Q: What chemical problem does this site on the PKD domain-containing protein from Bacteroidota pose?

A: It mixes greasy side chains with acidic loops and exposed backbone, so a binder must cover nonpolar surface without stranding polar groups. All structures and binding outcomes here are computed, not measured.

Q: Take this target sequence: MMKKIYYPVLFLAMCASIVACKKDEPVEIVSLSKPGQEFYYGEKVPVWAATSGDLHDVTYSWTATGGTFDGWRTQNLFENLWIAPVTPGEYTITATAKNGKNTSSRSTVMKVVRYFFDEFQDAFTTAGGGWAESNINRTLVANTDPKKSIMEFDAKDTNIPTFRRPLNVVPLKIPFSVSAEFGWKKSFRANEPITFSMIFEQPEANPSFPYLREIRWEIYPTVGGTGNNYRIRFSTAVPQIGGSEQFSENGNTAATLPKPLPLLNPVTGRLPAFAMASGAEQKITFSVDANHVFHAYVGGQLWFTSTGIKDWLAYAKATYAGFQDPVAKEFRLTIPAKQNTNATSSTVFLNSVYIVNDGSILK

And this starting minibinder: SALIYLINLIRIIISGVEDKIIEKSYRLTLAEAKKLSKKEKEDFIKEVNAALKQFKNHPKVQKYLNKLIKDTRA

Predicted starting complex, target first:
Amino acid sequence: MMKKIYYPVLFLAMCASIVACKKDEPVEIVSLSKPGQEFYYGEKVPVWAATSGDLHDVTYSWTATGGTFDGWRTQNLFENLWIAPVTPGEYTITATAKNGKNTSSRSTVMKVVRYFFDEFQDAFTTAGGGWAESNINRTLVANTDPKKSIMEFDAKDTNIPTFRRPLNVVPLKIPFSVSAEFGWKKSFRANEPITFSMIFEQPEANPSFPYLREIRWEIYPTVGGTGNNYRIRFSTAVPQIGGSEQFSENGNTAATLPKPLPLLNPVTGRLPAFAMASGAEQKITFSVDANHVFHAYVGGQLWFTSTGIKDWLAYAKATYAGFQDPVAKEFRLTIPAKQNTNATSSTVFLNSVYIVNDGSILK
Amino acid sequence: SALIYLINLIRIIISGVEDKIIEKSYRLTLAEAKKLSKKEKEDFIKEVNAALKQFKNHPKVQKYLNKLIKDTRA
Repeated sequence: MMKKIYYPVLFLAMCASIVACKKDEPVEIVSLSKPGQEFYYGEKVPVWAATSGDLHDVTYSWTATGGTFDGWRTQNLFENLWIAPVTPGEYTITATAKNGKNTSSRSTVMKVVRYFFDEFQDAFTTAGGGWAESNINRTLVANTDPKKSIMEFDAKDTNIPTFRRPLNVVPLKIPFSVSAEFGWKKSFRANEPITFSMIFEQPEANPSFPYLREIRWEIYPTVGGTGNNYRIRFSTAVPQIGGSEQFSENGNTAATLPKPLPLLNPVTGRLPAFAMASGAEQKITFSVDANHVFHAYVGGQLWFTSTGIKDWLAYAKATYAGFQDPVAKEFRLTIPAKQNTNATSSTVFLNSVYIVNDGSILK
Repeated sequence: SALIYLINLIRIIISGVEDKIIEKSYRLTLAEAKKLSKKEKEDFIKEVNAALKQFKNHPKVQKYLNKLIKDTRA
């Protein structure tokens, strides 16, 4: 698995001072940096040509065998945005620096793939890397493993903290899979979950049919008594009768949804407990395959399946004219809010997130 | 300007190149910093300190930028 190396772009200098002076040192591009090795199609990728030598009158040109360069930025001496093409494959970008008679060129290979990933490594920063946040603090923390970074999260206040990845660059339909490597460092109170969600689009402004709203995996680091340490929930909206429906599957039973949708294949029996020690890392994966079957994996091992989404989709397609298949809109981490403004927050960390647009499970 | 040299110095350091290359960029950055007025040096050092905070977990950035502050003031 390739680590995505992403260094923040330092915003210290806003303009080059134009000074006519003699050039004593030849320019040289000593590295052409990028925030990883693989990119999602259509992604805007910040790139940086770290240059030594006499920088006073240096100019840059950028070329690529595929994709384009975003011209919205003012002319930059040593940075650009490469826009990945829609066709998966390898593309070469080249930066050329020139200061009069001296020229230096350097190239790097950009690999375009069909999956999104983030490994939260220290990298160039010009923006938040496409993640949105509400009521949450985040900190990149040093790791004893030099190939890993840890993004730590805590609640800012008593409002619900979220860390969110919009998925509107590529329409994400069923099948898909999502993997997260994560853990927690401080005690959670009973019934306080770490929540991973896939949020779906409302298919149109005023649908005359129900639609899938959310797939949610709630993980409870602390449970009162001997109960399960997780809950998986599916929720839908039903515009014709107002309100919304949801159904849940967990280690005890699947919850029955109220009208108008019938209970669709509740899971019975006890699922294995899912527990993790403070500071331990765990990998979860959930997917909806091409047959619309939900799968949940822990540590790469199949943990739970459900036909709830499958049966609901079949019912909705057969019952409602104009029914539209679900399209994912956003991946979301939710952590518990503070109990009050003076309370200490629980701490959650992420090592990686992977989202695959064909339902395959990346190991 | 000295700030452009500083940004490129930091980028060179974090790219993982050998010290020989870093030292060349360091010398040029220091030369630009030495041309600054007293007030401009204070502003430059403020930016170097901001970078030290941003890269607190990067040993080579710490090494070279702390040296840069010392040498700029000398």

Does K24L reduce the binder's affinity for the target?

A: Yes, predicted affinity falls sharply. Lys24, on the binder's second helix, only grazes the target's Glu25 and Ser52, yet with leucine no reliable pose emerges. Losing a positive charge near an acid may matter, though such faint contact hardly explains the size of the drop.

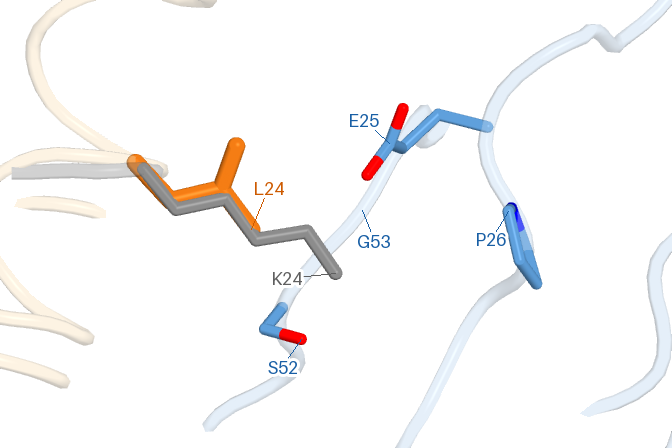
K24L near the target's Glu25 and Ser52, with the old side chain gray, the new one orange and target residues blue. Here and below, any dashes link polar atoms that lie close in one sampled model; some don't hold up in repeat predictions, and the text doesn't count them.

Q: Does Y5R+I12L make the binder stickier?

A: No, it is predicted to be far less sticky. On the binder's first helix, Tyr5 hydrogen-bonds to the target's Asp54 and Leu55 backbone and lies against Leu55 and His56. Binder Ile12 covers target Val30, Ala50 and Ser52. The variant has no convincing placement, and either the lost ring or the altered branching could be responsible.

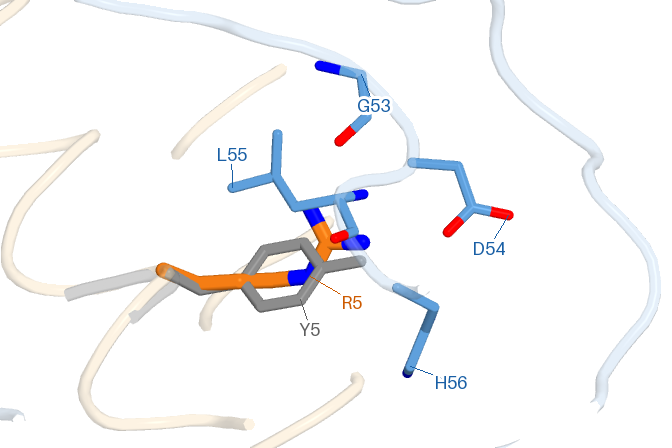
Y5R laid onto the earlier pose, beside the target's Asp54, Leu55 and His56.

Q: Is I21L worth synthesizing for tighter binding?

A: No, it is expected to bind worse. Both side chains touch the target's Val30 from the second helix, but elsewhere binder Ile4 loses contact with target Phe78. The change of shape may disturb how the helices sit.

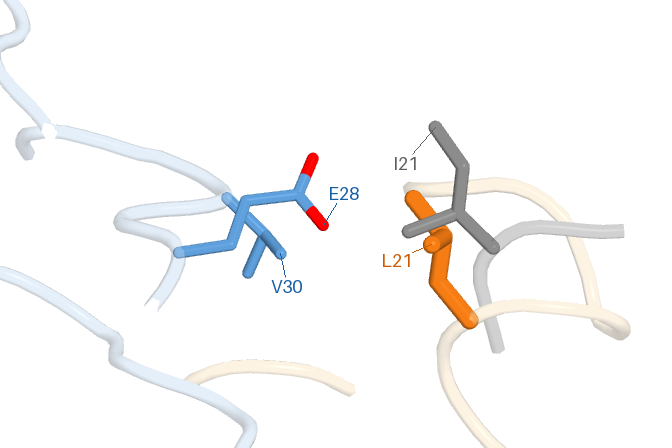
I21L beside the target's Glu28 and Val30.

Q: Would Y5R+L28M bind any differently from the best design so far?

A: Yes, much more weakly in the prediction, with no dependable pose. Binder Leu28, which rests against target Glu25 and Gly53, changes along with Tyr5. Two failures now share Y5R, casting suspicion on the loss of tyrosine's packing and hydrogen bonds, though neither isolates it.

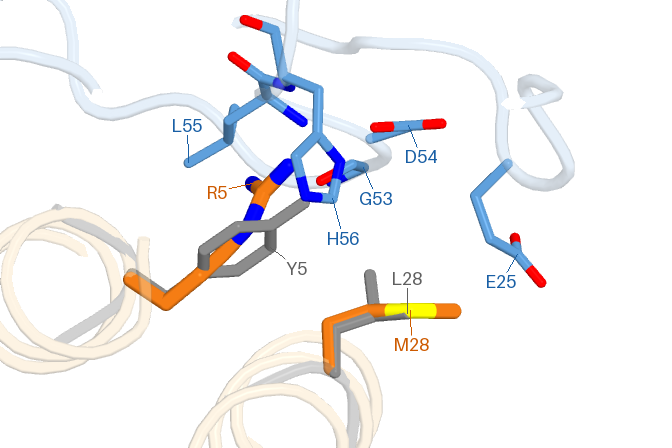
Y5R+L28M laid onto the earlier pose, near the target's Glu25, Asp54, Leu55 and His56.

Q: Does R11D+K24G reduce affinity?

A: Yes, the predicted loss is large, and the binder's placement becomes uncertain. Its Arg11 lies against the target's Trp48 and Phe124, a surface that short, charged aspartate probably covers poorly. Glycine also removes the binder's Lys24 side chain and may loosen that helix, so the cause is unresolved.

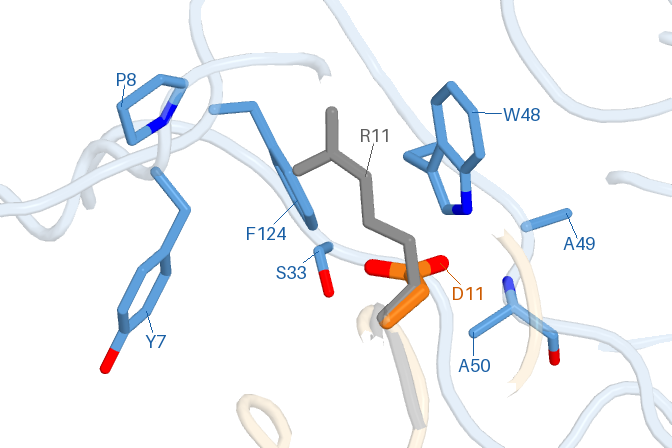
R11D laid onto the earlier pose, near the target's Trp48, Ala50 and Phe124.

Q: Does N8G make it stickier?

A: No, far less sticky, as modelled. Binder Asn8 hydrogen-bonds to the backbone of target Thr51 and touches Leu55 and Phe78. Glycine has no side chain for either job, and no trustworthy pose remains. This lone swap suggests an anchor on the first helix, although glycine's flexibility could also hurt.

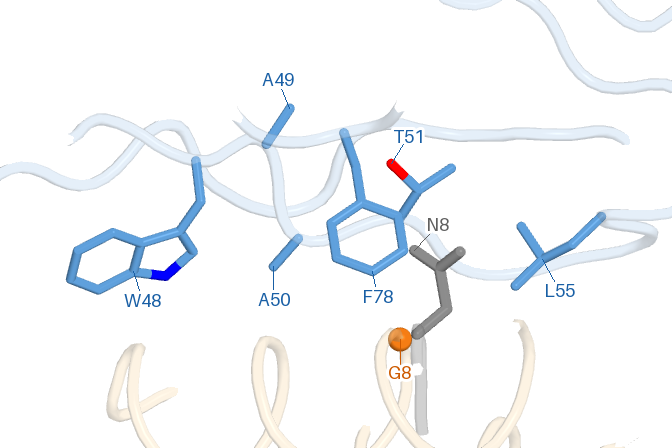
N8G near the target's Thr51, Leu55 and Phe78.

Q: Is I4L+I12V worth making?

A: No, it is expected to bind much worse and has no clear pose. Binder Ile4 touches target Ala13 and Phe78, and leucine reshapes that side chain. Valine shortens the binder's Ile12, perhaps leaving a gap over target Val30 and Ala50. Either mild swap could be at fault.

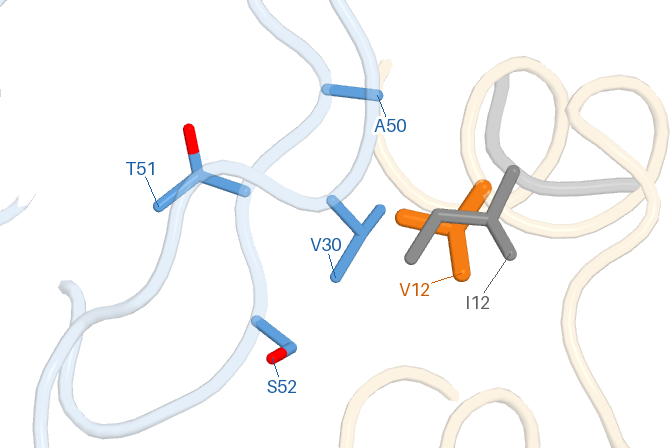
I12V beside the target's Val30, Ala50 and Ser52.

Q: Would L28R bind any differently?

A: Yes, more strongly, according to the prediction. Where the binder's leucine merely rests against target Glu25 and Gly53, arginine forms salt bridges with Glu25 and Asp54 and also lies along Asp54. Charge pairing plausibly explains the gain in this pose. This becomes the best design so far.

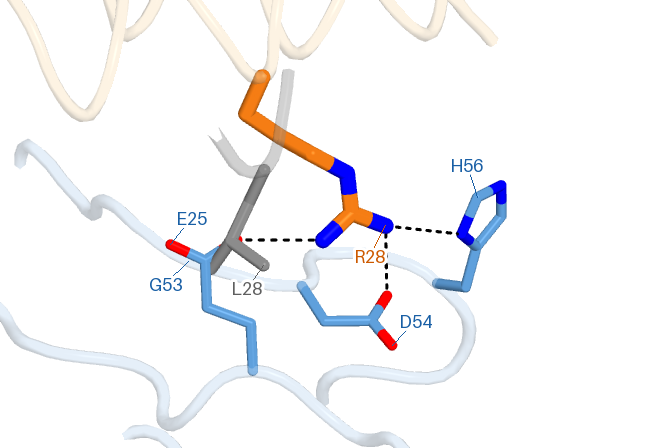
L28R near the target's Glu25, Gly53 and Asp54.

Q: Does adding N8S+R28E reduce affinity?

A: Yes, computed affinity drops steeply, leaving no credible pose. Serine may be too short to keep binder Asn8's bond to the target's Thr51 backbone, while glutamate removes binder Arg28's salt bridges. Their separate costs are unknown, and the design keeps Asn8 and Arg28.

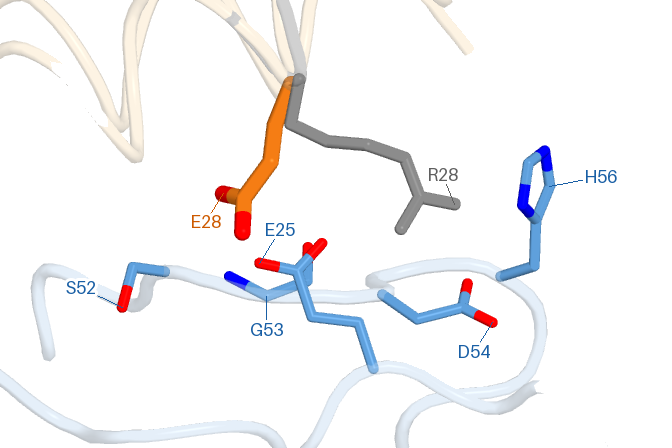
R28E laid onto the earlier pose, near the target's Glu25 and Asp54.

Q: Does N8Q+R11L make it stickier?

A: Yes, it is predicted to be stickier, and the pose shifts. Binder Gln8 preserves asparagine's hydrogen bond to the target's Thr51 backbone and its contacts with Thr51 and Leu55. Binder Leu11 keeps arginine's contacts with target Trp48 and Ala50 but trades Phe124 for Phe78. A nonpolar side chain plausibly suits that greasy patch, though neither swap alone can claim the gain. Both carry forward.

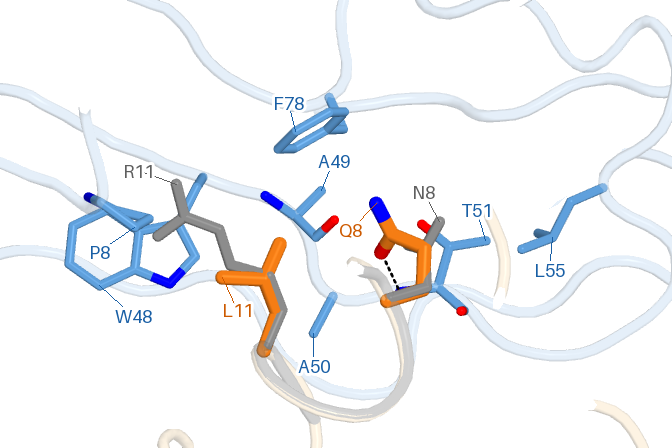
N8Q+R11L, with the old binder laid onto the new pose, near the target's Trp48, Ala50, Thr51 and Phe78.

Q: Is I4Q+R28D worth synthesizing?

A: Yes, likely so, as predicted binding improves. Binder Ile4 touches target Cys15 beforehand; as the pose moves again, Gln4 settles against target Leu55 and hydrogen-bonds to its backbone. Binder Asp28 gives up both salt bridges and sits near the like charge of target Glu25. The new hydrogen bond and seating may outweigh that repulsion, but nothing shows that aspartate itself helps. Both swaps join the best design so far.

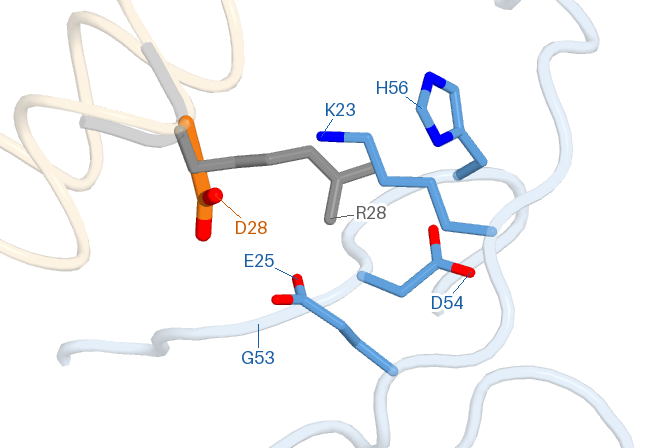
R28D near the target's Lys23, Glu25 and Asp54.

Q: Would Q4I+L11W bind any differently?

A: Yes, far more weakly as modelled, in a shifted pose. Binder Ile4 still touches target Leu55 but cannot make glutamine's hydrogen bond. Binder Trp11 keeps leucine's contacts with target Trp48 and Phe78 but loses Ala50, perhaps because it is too bulky to settle in. Either change could account for the loss.

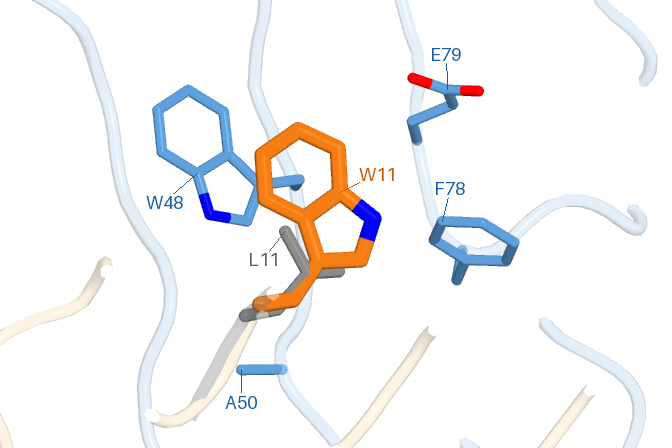
L11W beside the target's Trp48, Ala50 and Phe78.

Q: Does V17Q+Y26F reduce affinity?

A: No, predicted affinity stays about the same. In a binder loop, Gln17 rests on target Val30, which valine only brushes, but binder Ile12 loses target Ala50, so the changes may cancel. Binder position 26, on the second helix, has no lasting target contact with either ring. Neither swap is kept.

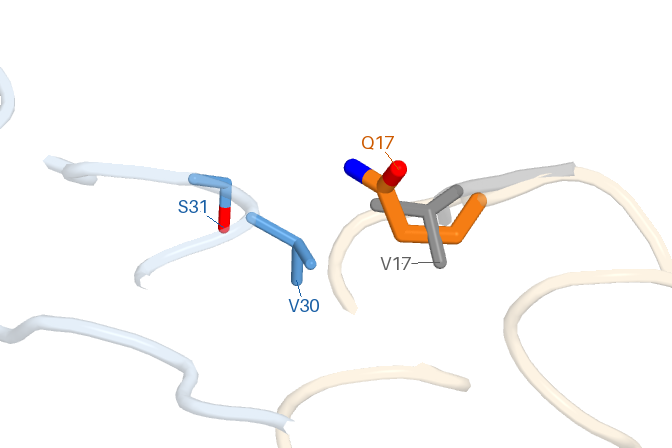
V17Q beside the target's Val30 and Ser31.

Q: Does Q54L+F55Y make it stickier?

A: No, it is predicted to be about equally sticky. On the binder's third helix, Leu54 gains a contact with target Ile5 that glutamine lacks, apparently too peripheral to matter. The binder's loop position 55 has no steady partner before or after. These swaps are dropped too.

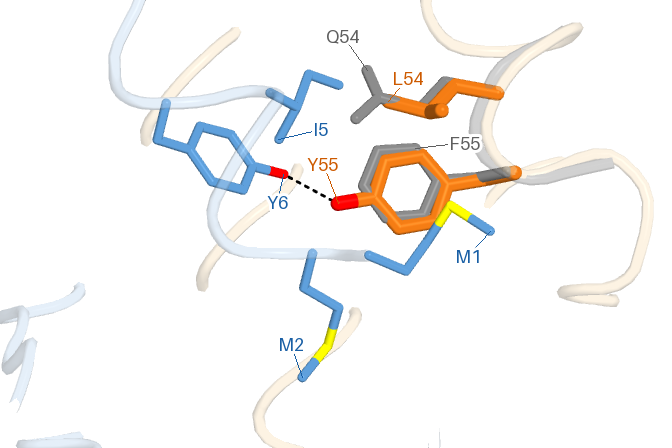
Q54L+F55Y, with the old binder laid onto the new pose, near the target's Met1, Met2, Ile5 and Tyr6.

Q: Which design is best overall?

A: The one carrying I4Q+N8Q+R11L+L28D, which has a confidently modelled interface and is predicted to bind far better than the start.

Its sequence is: SALQYLIQLILIIISGVEDKIIEKSYRDTLAEAKKLSKKEKEDFIKEVNAALKQFKNHPKVQKYLNKLIKDTRA

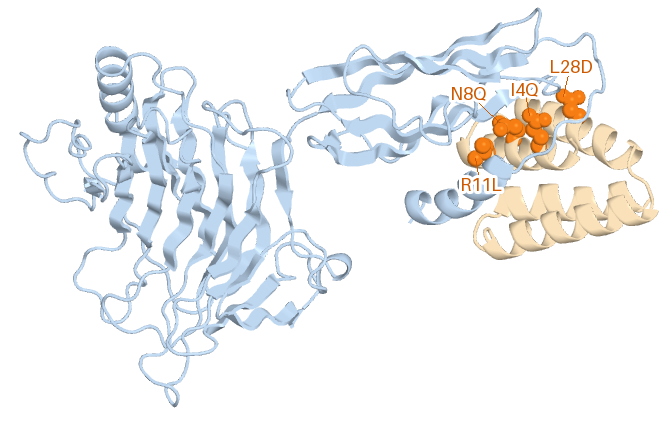
The final complex, with the target pale blue, the binder pale orange and side chains that differ from the start as orange spheres.

Q: What does this target want from a binder?

A: The predictions favor a first helix that combines backbone hydrogen bonds with close nonpolar packing. Binder Gln4 and Tyr5 bond to the target's Leu55 backbone, and an amide at binder position 8 bonds to that of Thr51. Binder Ile7 and Leu11 cover the patch of target Phe78, Trp48 and Ala50, while binder Ile12 and Ile21 meet target Val30.

On the second helix, binder Lys24 forms a salt bridge with target Glu25, and binder Glu32 hydrogen-bonds to target His56. Binder position 28 has no simple charge rule: arginine beats leucine on its own, yet the best design carries aspartate.

The predictions argue against glycine at binder position 8 and leucine at 21 or 24. With less certainty, because the swaps come in pairs, they also disfavor serine at 8, aspartate or tryptophan at 11, and replacing Tyr5 or Ile12.